Engineer: The target is a DUF2551 domain-containing protein: MGSIRSKIKSRVEKFIEVDSTGYRRAILCIFIKVKKATIDELHEMLGKKYNVSRNTVASMVGYIHSKLGILRSHKESYKTPMVYTLREEYLDLLMKVVNTPPESSNDAIA

The starting antibody Fv, numbered sequentially along its heavy (HC) and light (LC) chains, is: VH: QVQLKESGPGLVAPSQSLSITCTVSGFSLTSHRFHWVRQPPGKGLEWLGIIRYRGSKGYDSALMSRLSISKDNSKSQVFLKMNSLQSTDTAMYYCASSHPGGGSQLEYWGQGTLVTVSA VL: DVLMTQTPLSLPVSLGDQASISCRSSQIVKDEFGVNLLEWYLQKPGQSPKLLIYKASDRASGVPDRFSGSGSGTDFTLKISGVEAEDLGVYYCFQVLGDTFTFGGGTQLEIK

Folding the sequences together gives this model.
Amino acid sequence: MGSIRSKIKSRVEKFIEVDSTGYRRAILCIFIKVKKATIDELHEMLGKKYNVSRNTVASMVGYIHSKLGILRSHKESYKTPMVYTLREEYLDLLMKVVNTPPESSNDAIA
Amino acid sequence: QVQLKESGPGLVAPSQSLSITCTVSGFSLTSHRFHWVRQPPGKGLEWLGIIRYRGSKGYDSALMSRLSISKDNSKSQVFLKMNSLQSTDTAMYYCASSHPGGGSQLEYWGQGTLVTVSA
Amino acid sequence: DVLMTQTPLSLPVSLGDQASISCRSSQIVKDEFGVNLLEWYLQKPGQSPKLLIYKASDRASGVPDRFSGSGSGTDFTLKISGVEAEDLGVYYCFQVLGDTFTFGGGTQLEIK
């Protein structure tokens, strides 16, 4: 088995590799920049470039929280919106994965 | 300014191999996904495969045993190889890609290169 | 593999008419986040294809309002209100779910 950190890295890499809309990379970039946000704040920020529904944003944030494991969640009170915060121990990992160039391929025909 | 340009052999004999190069200018291969698409004369578009910016690949299942896609980031080139050519492989061959950071939307296309498979 | 079936194969219209093109997939092309991963392209004679619609209903940059996409899951429609001469060509739907992608067979829009 790999380390927990190595498993998280692999999950994030796969998450952005199959990103057919560009939303997945974009929402990770927002978390890198702002560190914490509500669903409505993320929807507003993504809406500046993308036509994405709030339900889609909520579903993606839920996935990032539960399946990738890089967020924690908190409510100030029962009636306030959930705040999602990027776990600080994964900031460097996330920056590398989002910006890391792919490996060179030996499949090149030369 | 982003440009994709295909370069291929033109005429190829049956049973031989096809090699096509897509030369990319205007941005790095590491930030984009690249697709190969072909169009037989007078017929529709056929998707052949994809190479993603981290090097993972997908191929049309009917053709995957004959196809190989690769890239050379330092030369800004994407390659298509197809083995065991038949006359039905005669087509215009295109490379295509998305915007940087975009999804799989094919916003950039080369002009295409015609490959004719004939005895 | 996902099969994409377009109808009609040929669609003759008069300028100013509404045109409607159907695309059906053999499998659901909606991802786990509810996004329909279906695109529409136009190929004008002698040109490379151009993106018109993505996510089934979103117009690409610079695409006029007369183009509208709809549908979900397996059944999708492209509508063109008030067809203009520049709209003539072949329309393709394209599914982009997962690792392998598929074009529809195409619909030729032409003046009758």

Analyst: All structures and binding outcomes here are computed predictions, not measurements.

Engineer: Is predicted binding worse or better with HC T30W and LC E32Q?

Analyst: Neither; it is about the same, so the starting design remains the incumbent. HC T30 in CDR-H1 has no steady contact, while tryptophan rests against target P101 and P102. In CDR-L1, LC Q32 trades glutamate's salt bridge with target R24 for a backbone hydrogen bond to target S59 and contact with Y63. Gains and losses may cancel.

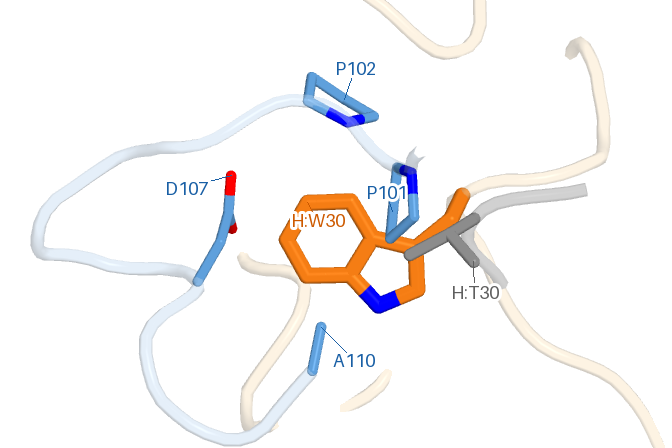
HC T30W near target P101 and P102, with the old side chain gray, the new one orange and target residues blue. These views use one predicted model apiece and draw its polar contacts as dashes; a bond that most other predictions lack is treated as absent in the text.

Engineer: Does LC D58N leave binding unchanged?

Analyst: No, predicted binding goes down. The aspartate in CDR-L2 hydrogen-bonds to target N51, which asparagine only grazes. The two are similar in size, so the charged carboxylate is probably the better acceptor here.

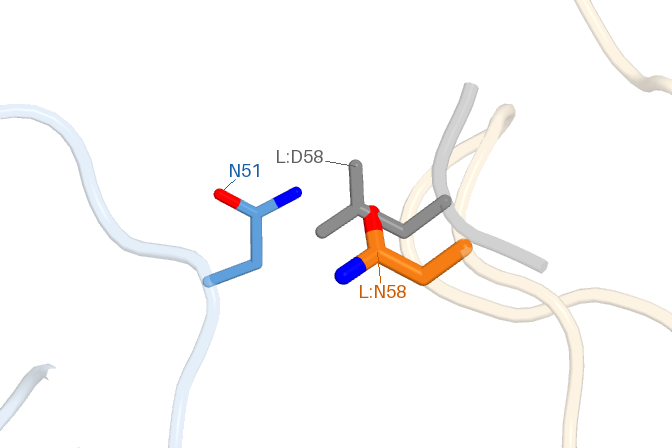
LC D58N beside target N51.

Engineer: Does the HC R54E variant bind less or more avidly than the incumbent?

Analyst: Far less avidly, by prediction. HC R54 in CDR-H2 lies against target E13 and forms a salt bridge with it, despite the nearby positive charge of target K9. The variant has no reliable placement on the target, plausibly because glutamate turns that attraction into repulsion.

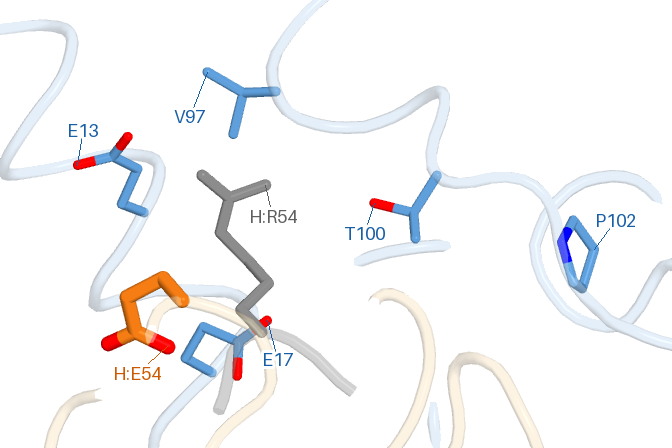
HC R54E with target E13 and E17.

Engineer: What is the expected outcome of HC R52Y with HC R54L?

Analyst: Probably much diminished binding. These CDR-H2 arginines meet target E17 and E13 respectively, and without them the docking is uncertain. Neutral side chains may suit this acidic patch poorly, though neither change can be blamed alone.

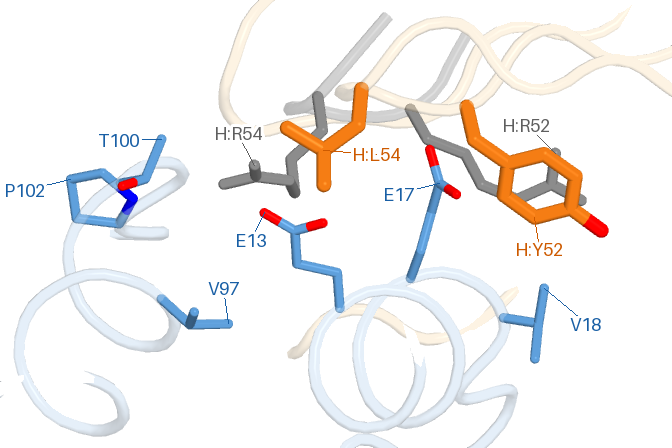
HC R52Y and HC R54L with target E13, E17 and V18.

Engineer: Is binding worse or better with LC F33Q?

Analyst: Far worse, as modelled. LC F33 in CDR-L1 nestles among target F15, R24, S59, M60 and Y63, and its backbone hydrogen-bonds to target T56. No dependable arrangement emerges with glutamine, whose polar amide likely cannot replace a ring in this partly hydrophobic site.

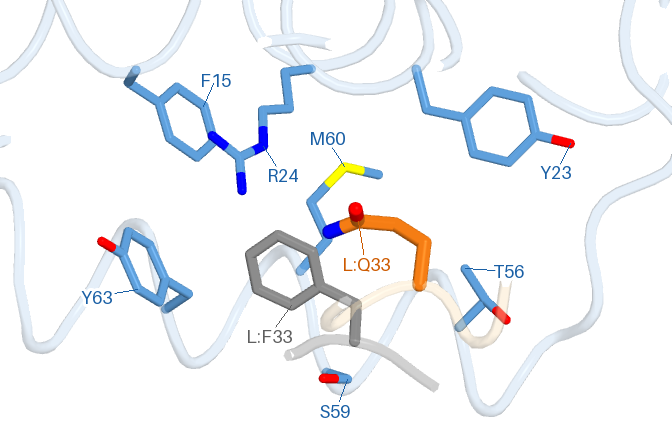
LC F33Q among target F15, M60 and Y63.

Engineer: Do HC T30F and HC R54I leave binding unchanged?

Analyst: No, predicted binding drops sharply. HC T30 has no stable contact to lose, whereas isoleucine cannot reproduce the salt bridge from HC R54 to target E13. That loss is the likelier cause, but the changes come together and the new geometry is unresolved.

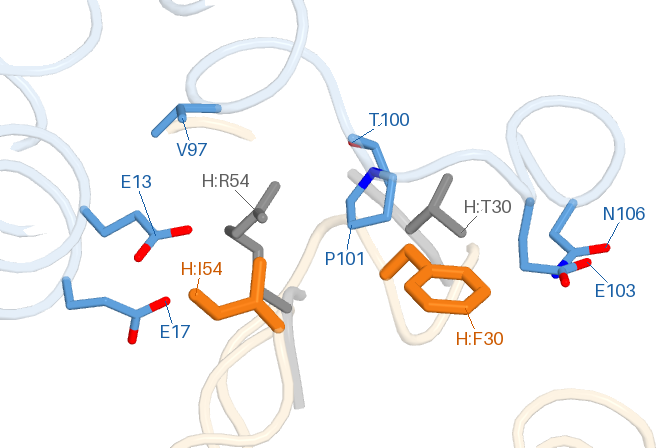
HC T30F and HC R54I with target E13, E17 and P101.

Engineer: Does the HC K57N variant bind less or more avidly than the incumbent?

Analyst: About equally, in the prediction, so the lysine stays. Neither residue at this CDR-H2 position holds a contact with the target at this stage, which fits the outcome.

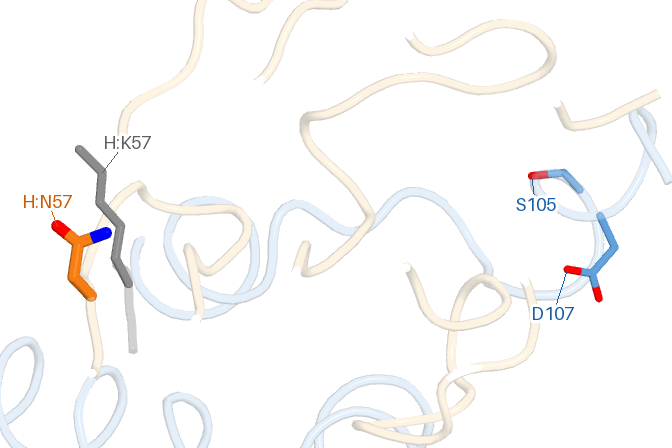
HC K57N with target S105 and D107.

Engineer: What is the expected outcome of HC R33K?

Analyst: Probably unchanged binding, and the incumbent stands. The CDR-H1 arginine hydrogen-bonds to the backbone of target I16, E17 and D19, while lysine reaches only D19. The extra bonds apparently add little.

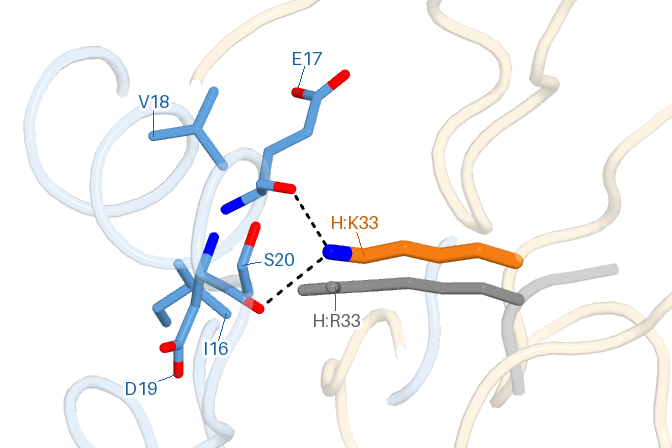
HC R33K beside target I16, E17 and D19.

Engineer: Is binding worse or better with HC G101E, HC S104I and LC V96I?

Analyst: Better, by prediction, and this becomes the incumbent. In CDR-H3, HC G101 only skims the target, whereas glutamate forms a salt bridge with target K49 and a backbone hydrogen bond to Y50. HC I104 keeps serine's packing and backbone pairing with target S20. In CDR-L3, LC I96 retains its backbone bond to that same residue and adds packing. HC G103 also gains a backbone bond with target T21. The new charge pair is an appealing explanation, but no variant isolates it.

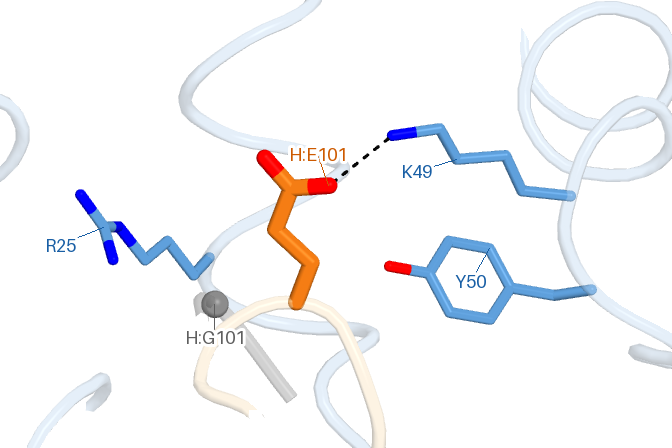
HC G101E with target R25, K49 and Y50.

Engineer: Does LC F33P leave the new incumbent's binding unchanged?

Analyst: No, computed binding falls steeply, with no trustworthy bound structure. Proline removes the ring that sits against target F15, M60 and Y63, and may distort the backbone that bonds to target T56. As with glutamine, lost aromatic packing is a plausible cause.

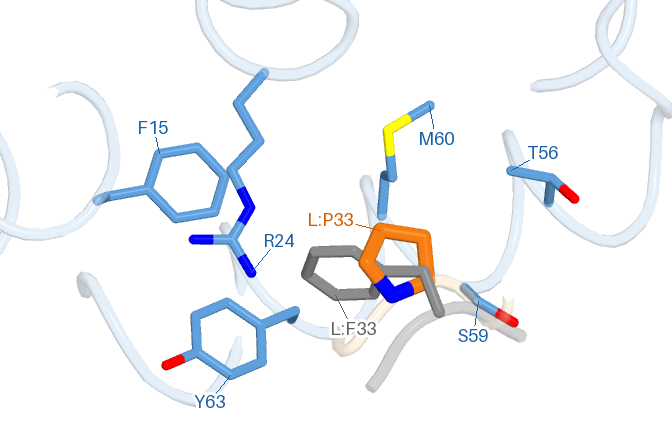
LC F33P among target F15, T56, M60 and Y63.

Engineer: Does a variant with HC R52K and LC E32D bind less or more avidly?

Analyst: Far less avidly, as predicted, although both charges are conserved. HC K52 keeps arginine's packing on target E17 and the bond to its backbone. LC D32, however, loses the salt bridge with target R24 and merely brushes S59. The antibody shifts, HC G103 loses its bond to target T21, and HC R54 nears the like-charged target K9. Aspartate may be too short, but the earlier variant containing LC E32Q loses that bridge too without a net cost, so the bridge alone may not explain this.

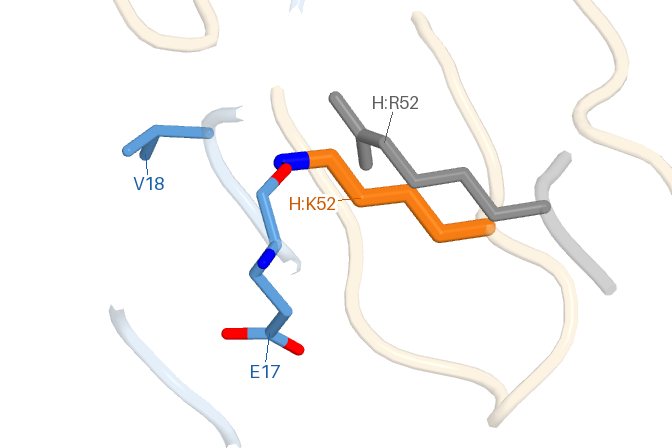
HC R52K beside target E17 and V18.

Engineer: What is the expected outcome of HC R54Q with LC L37H?

Analyst: Probably greatly diminished binding. The incumbent pairs HC R54 with target E13 and sets LC L37, in CDR-L1, against target S20. The variant cannot be placed with confidence. Histidine's share is unknown, but the result again suggests that HC position 54 needs its positive charge.

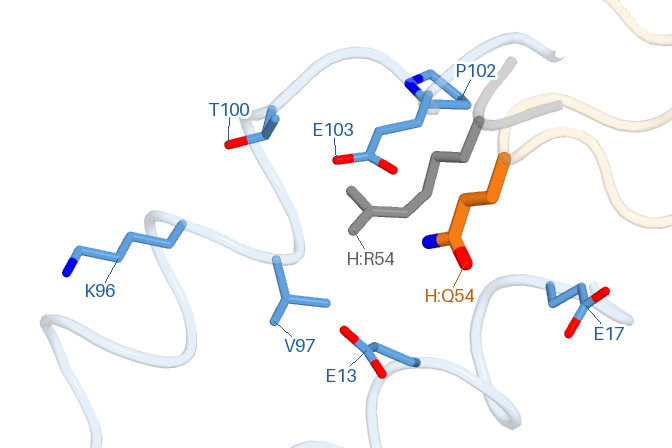
HC R54Q with target E13, E17 and V97.

Engineer: Is binding worse or better with HC Q105R?

Analyst: Worse, in the prediction. Neither side chain at this CDR-H3 position steadily touches the target. HC R54 gains a backbone bond to target E17, while HC G103 loses its bond to target T21. The effect may be indirect, through the loop's shape.

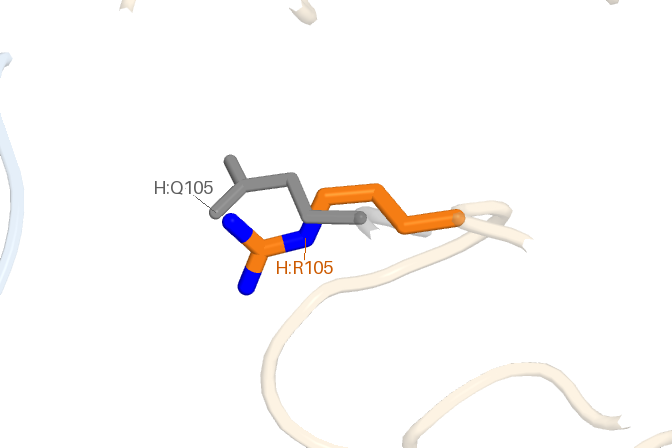
HC Q105R, with no target residue close enough to be drawn.

Engineer: Does HC R33Y leave binding unchanged?

Analyst: No, predicted binding goes up, and the change is kept. Arginine's hydrogen bond to the target D19 backbone disappears, and tyrosine scarcely meets target I16, E17 and D19. The antibody shifts, bringing HC P100 against target S20 and T21. HC E101 swaps its backbone bond to target Y50 for packing, and HC G103 loses its bond to target T21. The benefit may come from this reseating of CDR-H3.

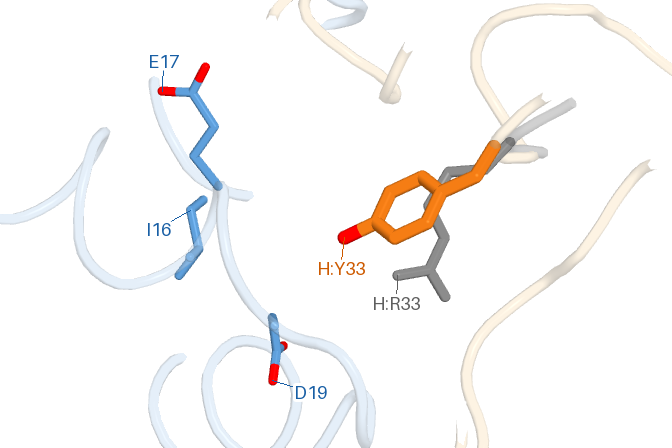
HC R33Y beside target I16, E17 and D19.

Engineer: Does a variant with HC I51L and HC H99N bind less or more avidly than that incumbent?

Analyst: More avidly, as modelled, so both changes carry forward. Neither position, in CDR-H2 and CDR-H3 respectively, has a steady target contact before or after. Elsewhere, HC R54 gains packing against target I16 and a hydrogen bond to the target V97 backbone. HC E101 returns from packing to backbone bonding with target Y50, and HC P100 loses its packing. The changes may adjust the loops from within, but their contributions cannot be separated.

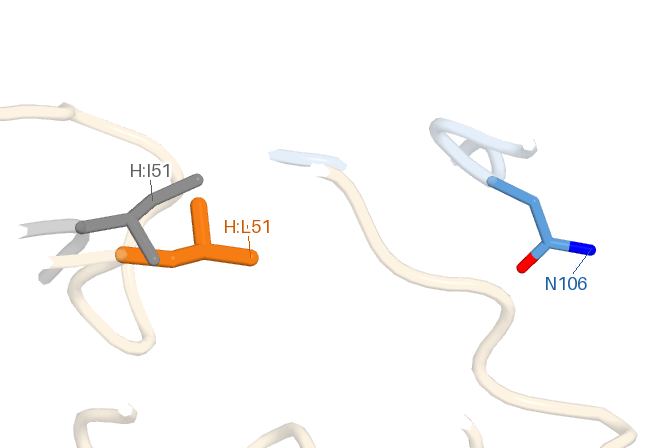
HC I51L with target N106.

Engineer: Which design is best overall?

Analyst: The one carrying HC R33Y, I51L, H99N, G101E and S104I, plus LC V96I. It is predicted to bind far better than the start, with a confidently modelled interface: VH: QVQLKESGPGLVAPSQSLSITCTVSGFSLTSHYFHWVRQPPGKGLEWLGILRYRGSKGYDSALMSRLSISKDNSKSQVFLKMNSLQSTDTAMYYCASSNPEGGIQLEYWGQGTLVTVSA VL: DVLMTQTPLSLPVSLGDQASISCRSSQIVKDEFGVNLLEWYLQKPGQSPKLLIYKASDRASGVPDRFSGSGSGTDFTLKISGVEAEDLGVYYCFQILGDTFTFGGGTQLEIK

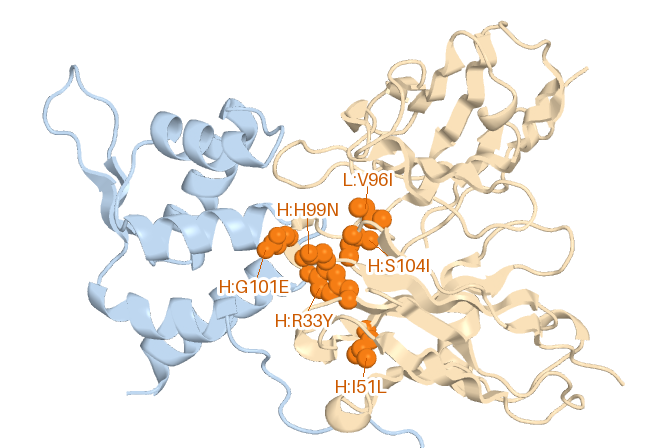
The final complex, with the target pale blue, the binder pale orange and the changed side chains as orange spheres.

Engineer: What does this target want from a binder?

Analyst: The predictions favor arginine at HC 54 facing target E13, an aromatic ring at LC 33 against target F15, M60 and Y63, and aspartate at LC 58 for target N51. With less direct evidence, they favor keeping HC R52 on target E17, glutamates at LC 32 and HC 101 for target R24 and K49, and aliphatic side chains at HC 104, LC 37 and LC 96 around target S20. Tyrosine at HC 33 and the HC L51 and N99 pair seem to help by positioning other residues. In the final complex, HC K57 and the HC framework also engage target N106, D107 and I109, though the value of those contacts is untested.

The predictions argue against neutral or acidic residues at HC 54, glutamine or proline at LC 33, asparagine at LC 58, arginine at HC 105, and shortening HC R52 and LC E32 together, even with their charges preserved.